Substitutions in a nanobody against a translation elongation factor-like protein

The target is a translation elongation factor-like protein from the Parcubacteria group: MAEKKEQKIADVTHIYGQIKVAILHILKPLGEGQTIHFKGHTTDFTQQVESMQIEHEQVQKVKKGDDIGLKVDKDVRVGDEVFLVEE

The starting nanobody, numbered sequentially rather than by an antibody scheme: EVQLVESGGGLVQAGGSLRLSCAASGSTVEDNGIGWYRQAPGKQRVVVASIFPGGITLYSNSVKGRFTISRDNAKNTVYLQMNSLKPEDTAVYYCWLEDLDDNLYWGQGTQVTVSS

Predicted starting complex, target first:
């Protein structure tokens, strides 16, 4: 496996663990359909970004400074970092 | 004690609209994650809409563009406006609230039936 090129693009700022939603503070642009990698002391997995919404509006991309909710495939914790996985 | 009381369900023709309400007590809708599950007969429960502090919303792909979640902080109430309803939207809709300590609460549900 070639080394993954991973750029940090978000931090996990809050978790709603019962409904499996993480709140992400976006640090760099992120688009629908991209693959992201959650990393932390107990967290290491990838998933695709499905759809994103900001204030009731569906968006294809989010940018630095946005806060979004994202359904997560596995448990994450506040302070986990999120990286973009280059294809 | 957190209580959630749903209302607004009913029978509607395909293409129609309904507005569900969830009145909360014992916790605030402004400060917590709150939203709606639905469960059709013989199916698993699916989260369809969520609203979080700061106005962050999240919708399932099946309802995106047709349903809108909103809240009225003064009335401590959350709404689900359901437009362009389809027979596949038929389900019991439950309001849920998750507080910052990961306690999950839900109501008794309200039936939505969409006839063709």

All structures and effects here come from comparing computed models of the complex, not from measurements.

The first step is S50R/L100I, and the bottom line is much poorer predicted binding. In the starting binder, S50 in CDR2 only grazes target I19, while L100 in CDR3 rests against target H14. The variant has no reliable pose. A long, charged arginine may fit badly beside hydrophobic I19, but either substitution could be responsible, and neither is kept.

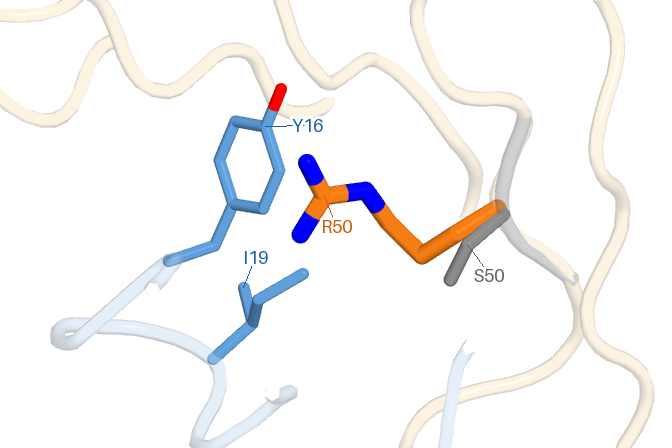
S50R overlaid on the parent pose, with the old side chain gray, the new one orange and target Y16 and I19 blue. Only one of the repeated predictions is pictured each time, with dashes for its possible hydrogen bonds; the description keeps to bonds found in a majority of the models.

In the L58H/W96S variant, the modelled interaction is greatly weakened. Binder L58 originally lies against target V21, G69 and L70, and binder W96 against target I19. The variant cannot be placed with confidence, plausibly because polar side chains cover these hydrophobic spots poorly. The starting design remains the parent sequence.

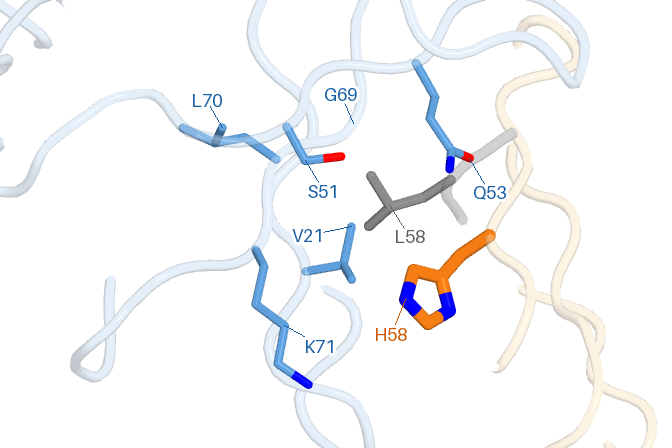
L58H among target V21, Q53, G69 and L70.

In terms of predicted binding, L100Y/L104N is a step backward from the parent sequence. The CDR3 leucines it replaces touch target H14 and Q18, respectively. With no dependable pose for the variant, the contacts cannot say which loss matters, and both leucines stay.

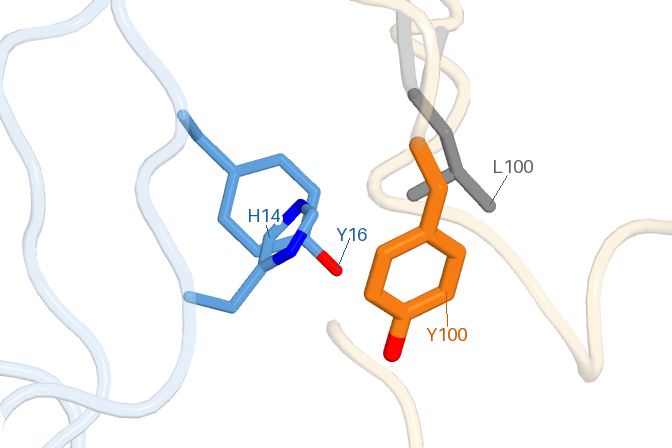
L100Y near target H14 and Y16.

Applied to this binder, I56Y/D102Y is predicted to be highly detrimental. Binder I56 sits against target I23, D67 and I68, and the backbone of binder D102 hydrogen-bonds to target Q18. A tyrosine ring may be too bulky at either site, though the model gives no clear arrangement to check. The pair is dropped.

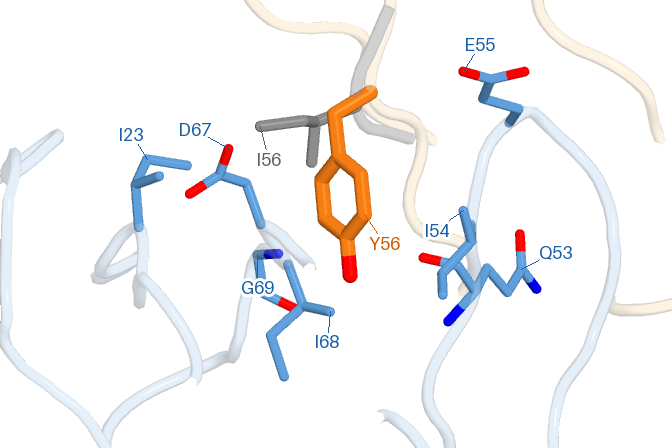
I56Y overlaid on the parent pose, near target I23, I54, D67 and I68.

For the modelled complex, F52I is a strongly affinity-reducing change. Binder F52 in CDR2 spans a hydrophobic patch of target Y16, I19, V21 and I23, and with isoleucine the pose becomes uncertain. As a lone substitution, this suggests that hydrophobicity is not enough here and that a broad aromatic face is needed. The parent sequence is unchanged.

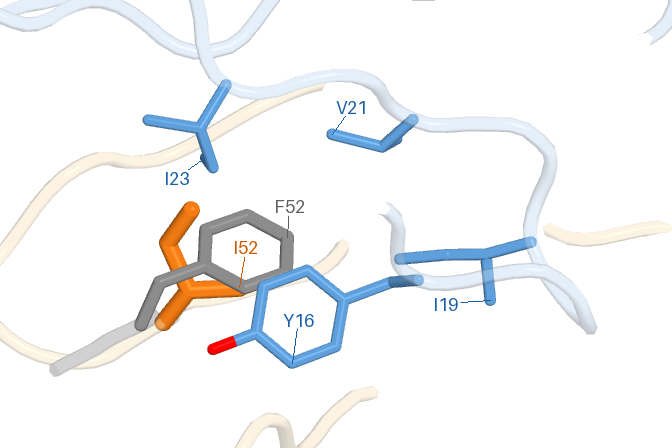
F52I beside target Y16, I19, V21 and I23.

So, G55R/E98I versus the parent sequence: the variant is predicted to bind tighter. Binder G55 hardly reaches target E55, whereas R55 lies against it and forms both a salt bridge and a backbone-to-backbone hydrogen bond. Binder I98 gives up the glutamate's hydrogen bonds to the backbone of target G17, Q18 and I19, but keeps the packing on Y16 and Q18 and extends it to I19.

Elsewhere, binder D102 engages target G17 and Q18 more fully, while binder F52 and K64 lose target I23 and Q58, respectively. Charge pairing and a better hydrophobic match are both plausible contributors, and both substitutions enter the parent sequence.

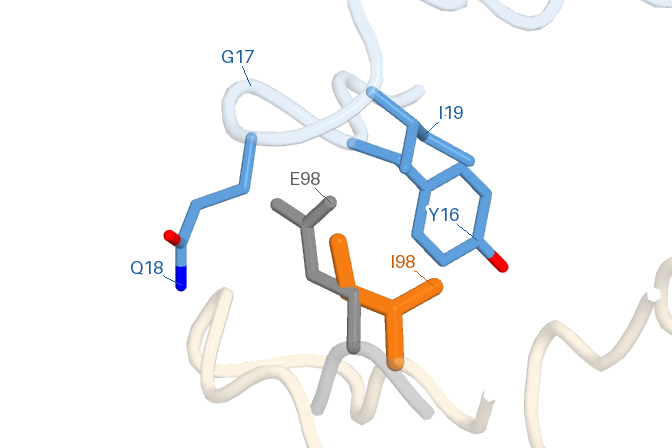
E98I beside target Y16, G17, Q18 and I19.

Bottom line on T57I/I98V: poorer predicted binding. Binder I57 gains packing and a backbone hydrogen bond with target Q53, which threonine only brushes. However, the shorter binder V98 retains only target Y16, losing Q18 and I19, and the backbone of binder I69 loses its bond to target H56. These losses may outweigh the gain, and the pair is discarded.

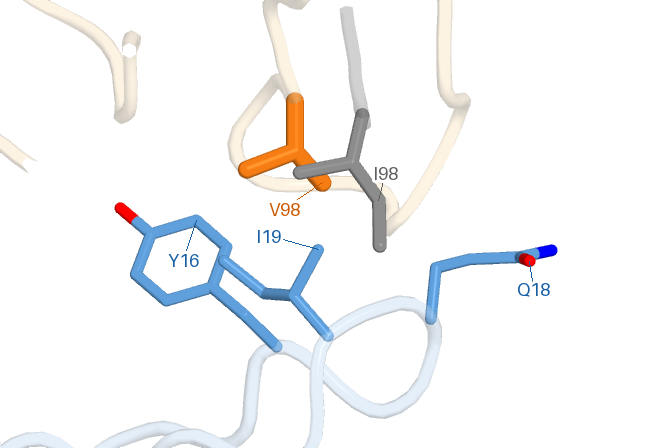
I98V with target Y16, Q18 and I19.

In the D102L variant, the computed interaction is weakened. Binder D102 nestles against target G17 and Q18 and hydrogen-bonds to their backbone. A leucine side chain cannot make such bonds, which may be why no convincing pose emerges. Aspartate stays.

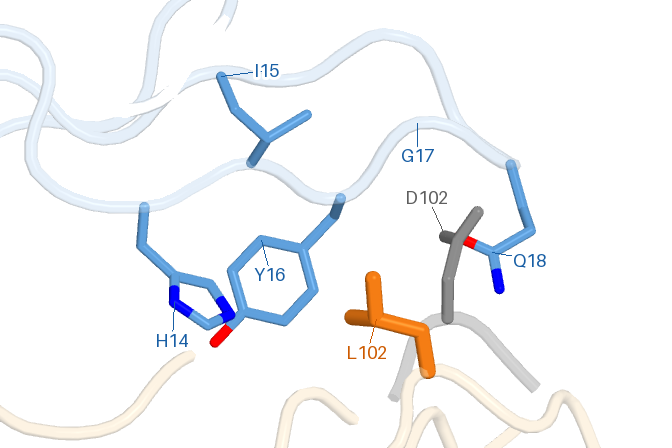
D102L beside the target stretch from H14 to Q18.

In terms of expected binding, L104Q is a large step backward. Binder L104 leans on target Q18, and the glutamine variant has no well-defined placement. Although Q18 has a polar tip, its methylene groups offer a nonpolar surface that probably suits leucine better. The substitution is not kept.

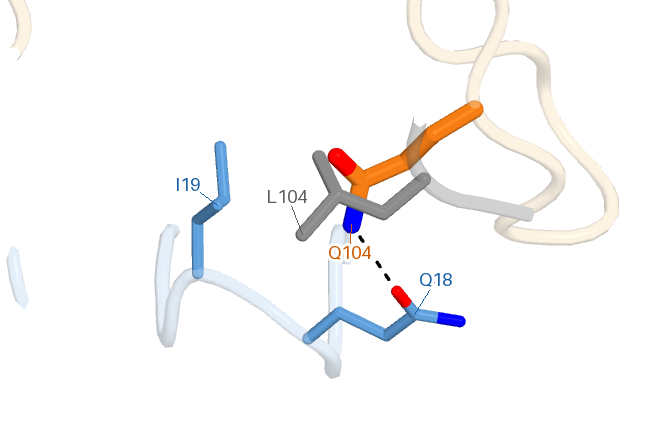
L104Q near target Q18 and I19.

Applied to the parent sequence, Y59L/I98Y is predicted to be detrimental. Binder L59 keeps little of the tyrosine's contact with target Q53. Binder Y98 still covers target Y16, Q18 and I19 and adds hydrogen bonds to the G17 and Q18 backbone, and binder V47 reaches I19. Against that, binder L100 leaves target H14, and binder D102 and I69 lose bonds to target G17 and H56. The larger ring may gain its contacts at its neighbors' expense. Neither substitution is retained.

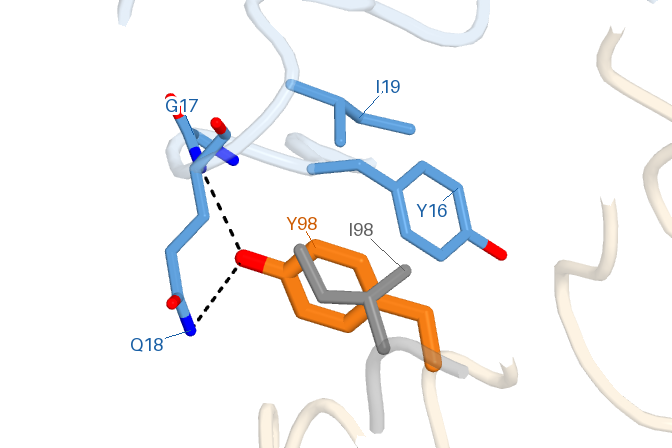
I98Y with target Y16, G17, Q18 and I19.

For the modelled complex, L100I/D102N is an affinity-reducing change and is set aside. Binder I100 still touches target H14, and binder N102 reproduces the aspartate's packing and hydrogen bonds with target G17 and Q18. The contacts do not explain this result.

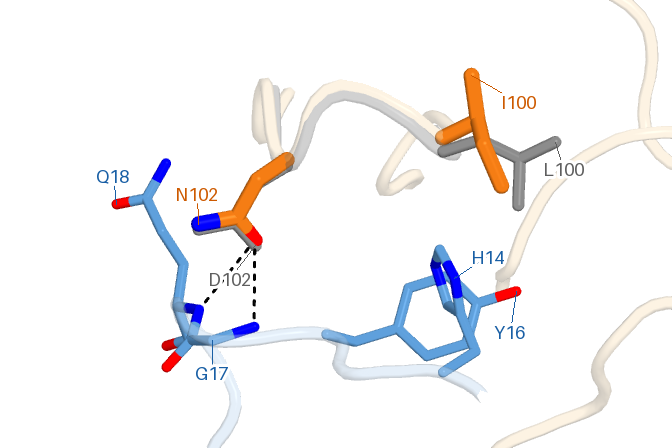
L100I and D102N with target H14, Y16, G17 and Q18.

So, D31I/F52W versus the parent sequence: the variant is predicted to bind much tighter. Binder position 31 in CDR1 makes no consistent target contact before or after. At binder position 52, phenylalanine touches target Y16, I19 and V21, whereas tryptophan lies on I23, I68 and G69, and the nanobody shifts its pose.

The shift brings in the framework. Binder Y37 and V47 meet target I19, and binder R45 hydrogen-bonds to the backbone of target Q18. Meanwhile, binder I56 leaves target I23 and D67, and binder L58 leaves target V21. The larger ring is the likelier cause given its location, but it is not tested alone. Both substitutions are carried forward.

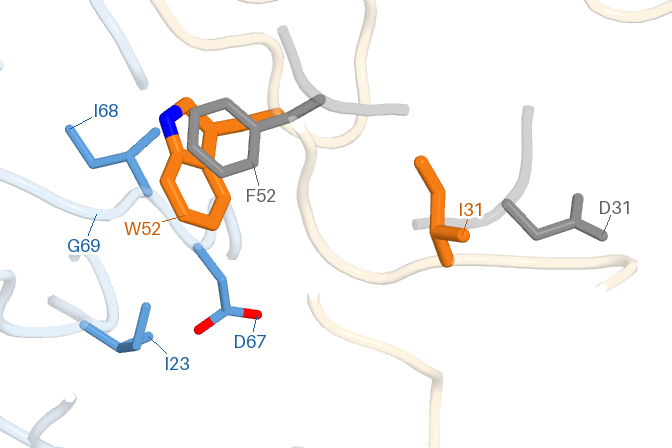
F52W and D31I, with the old binder overlaid on the new pose and target I23, D67, I68 and G69 drawn.

Bottom line on I56L/D102S: much poorer computed binding. In the shifted pose, binder I56 fits among target I54, V62, D66 and I68, and leucine trades I54 and D66 for M52. Binder S102 keeps the backbone bond to target Y16 but loses the aspartate's contact with target H14. Binder W52 and T57 gain hydrogen bonds to the target backbone, yet binder R55 loses its backbone pairing with target E55. Leucine's different branching may unsettle CDR2. The pair is rejected.

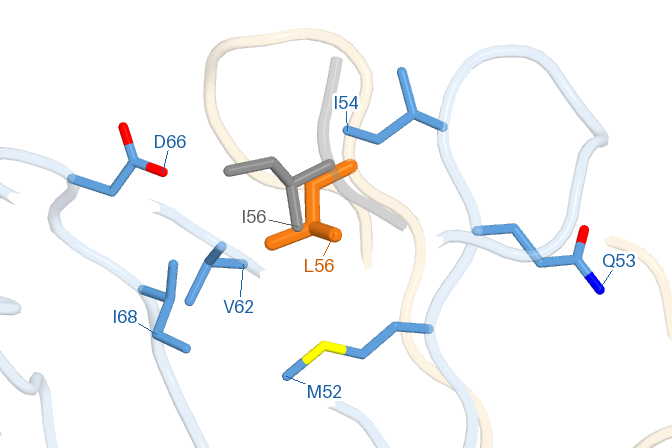
I56L among target M52, I54, V62, D66 and I68.

In the I56Y/T57D variant, the predicted interaction is greatly weakened, and no trustworthy pose remains. Tyrosine may overfill the site that holds binder I56. Binder T57 pairs its backbone with target Q53, and an aspartate there could be repelled by nearby target E55. The parent sequence stands.

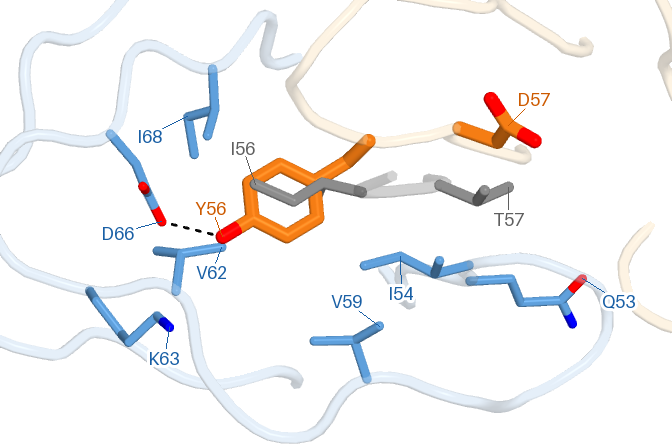
I56Y and T57D near target Q53, I54, V62, D66 and I68.

In terms of predicted binding, T57Y is an improvement over the parent sequence. Binder Y57 preserves the backbone pairing with target Q53, and it also packs against that residue and hydrogen-bonds to target E55. In the binder framework, Q44 gains a hydrogen bond to target K20, and V46 meets target K71. Tyrosine seems to suit this spot by combining a flat surface with a polar tip, and it is adopted.

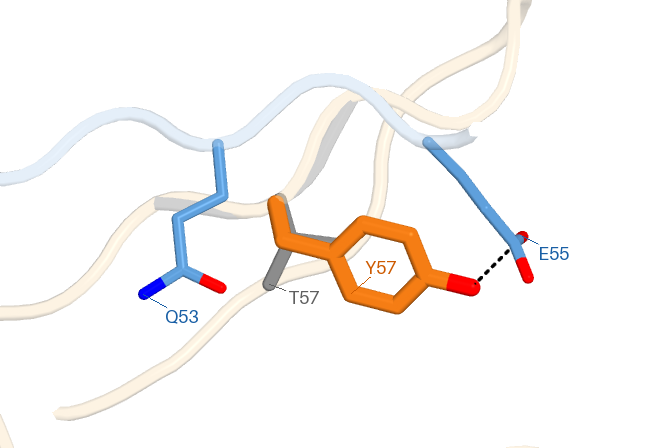
T57Y with target Q53 and E55.

Applied to this binder, I56R/L104F is predicted to be highly detrimental. Arginine would put a charge into the largely hydrophobic site around binder I56. Phenylalanine may fit poorly where binder L104 now touches target Y16, Q18 and I19. The variant's placement is too uncertain to tell which matters, and neither is kept.

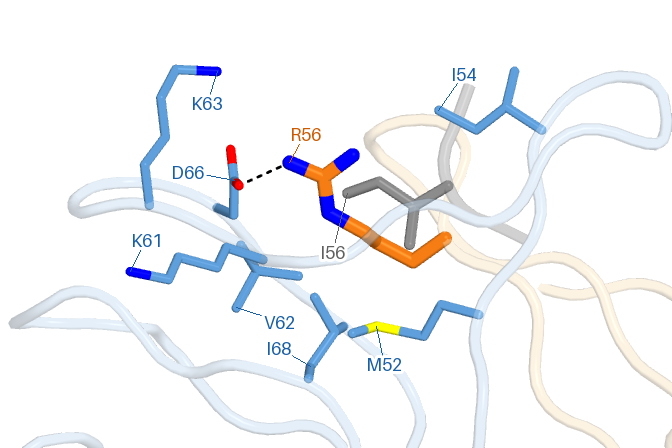
I56R among target M52, I54, V62, D66 and I68.

For the modelled complex, Y57W/I98Y is a strongly affinity-reducing change. The pose moves, and binder W57 keeps its backbone bond with target Q53 but lies on V21, G69 and L70, without the tyrosine's bond to E55. Binder Y98 touches target I19 as well as Y16, and binder N32 bonds to Y16. Binder W52 swaps target I68 and G69 for Y16 and I19, and binder Q44 loses target K20. The extra bulk apparently favors a poorer arrangement, and the pair is dropped.

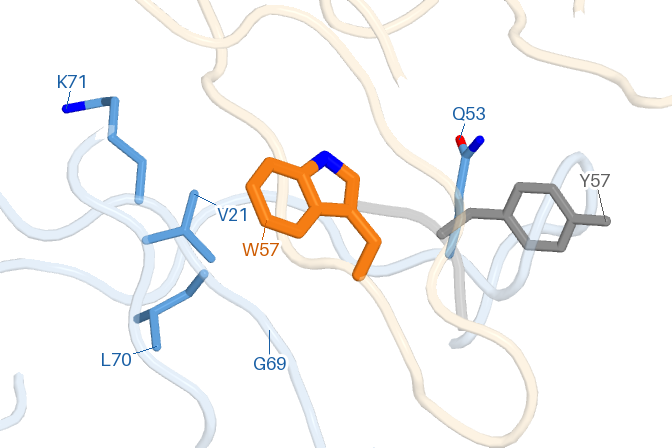
Y57W, with the old binder overlaid on the new pose, near target V21, Q53, G69 and L70.

So, R55G/I98E versus the parent sequence: the variant is predicted to bind far more weakly. Restoring these starting residues removes binder R55, which lies along target E55, and binder I98, which touches target Y16. The model finds no reliable pose, suggesting that at least one of them still matters in the shifted interface. R55 and I98 stay.

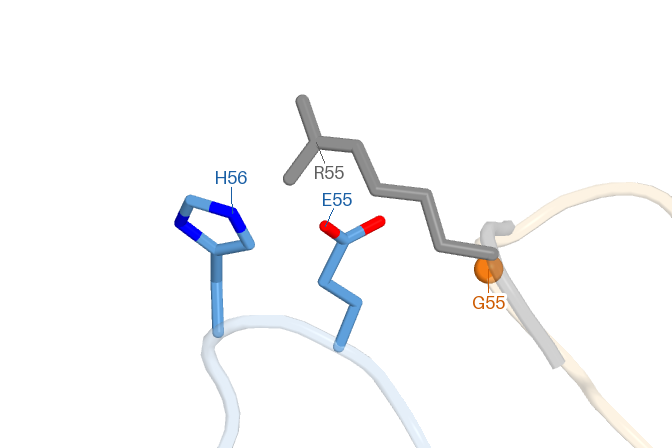
R55G overlaid on the parent pose, near target E55 and H56.

The best design overall is D31I/F52W/G55R/T57Y/E98I, predicted to bind far better than the start: EVQLVESGGGLVQAGGSLRLSCAASGSTVEINGIGWYRQAPGKQRVVVASIWPGRIYLYSNSVKGRFTISRDNAKNTVYLQMNSLKPEDTAVYYCWLIDLDDNLYWGQGTQVTVSS

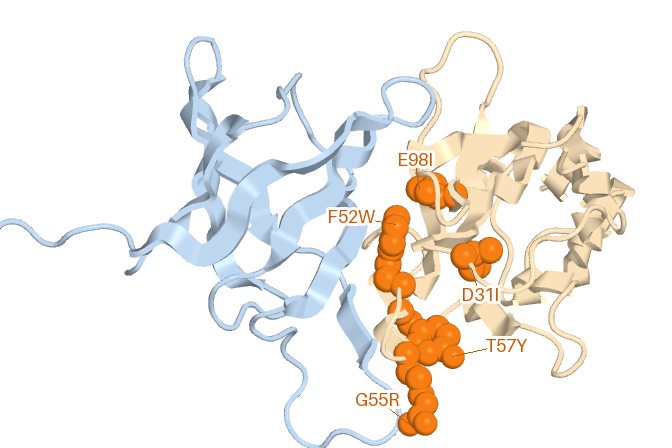
The final complex, with the target pale blue, the binder pale orange and side chains that differ from the start as orange spheres.

The predictions favor a binder whose CDR2 runs along the target's S51 to E55 stretch, with binder R55, Y57 and Y59 pairing backbones with target E55, Q53 and S51. On the binder, they favor a large aromatic at 52, with tryptophan covering target I23, I68 and G69, along with isoleucine at 56 for the mostly hydrophobic site beside it and tyrosine at 57.

Around target Y16, Q18 and I19, the models favor hydrophobic CDR3 side chains, namely W96, I98 and L104, alongside a polar D102. Binder framework residues Y37, R45, V47 and W106 complete that side of the interface.

The clearest things to avoid, each tested alone before the pose shifts, are isoleucine at binder position 52, leucine at 102 and glutamine at 104. Every replacement of binder I56 and every move away from I98 is also predicted to weaken binding, although each comes with a second substitution, so those preferences are less certain.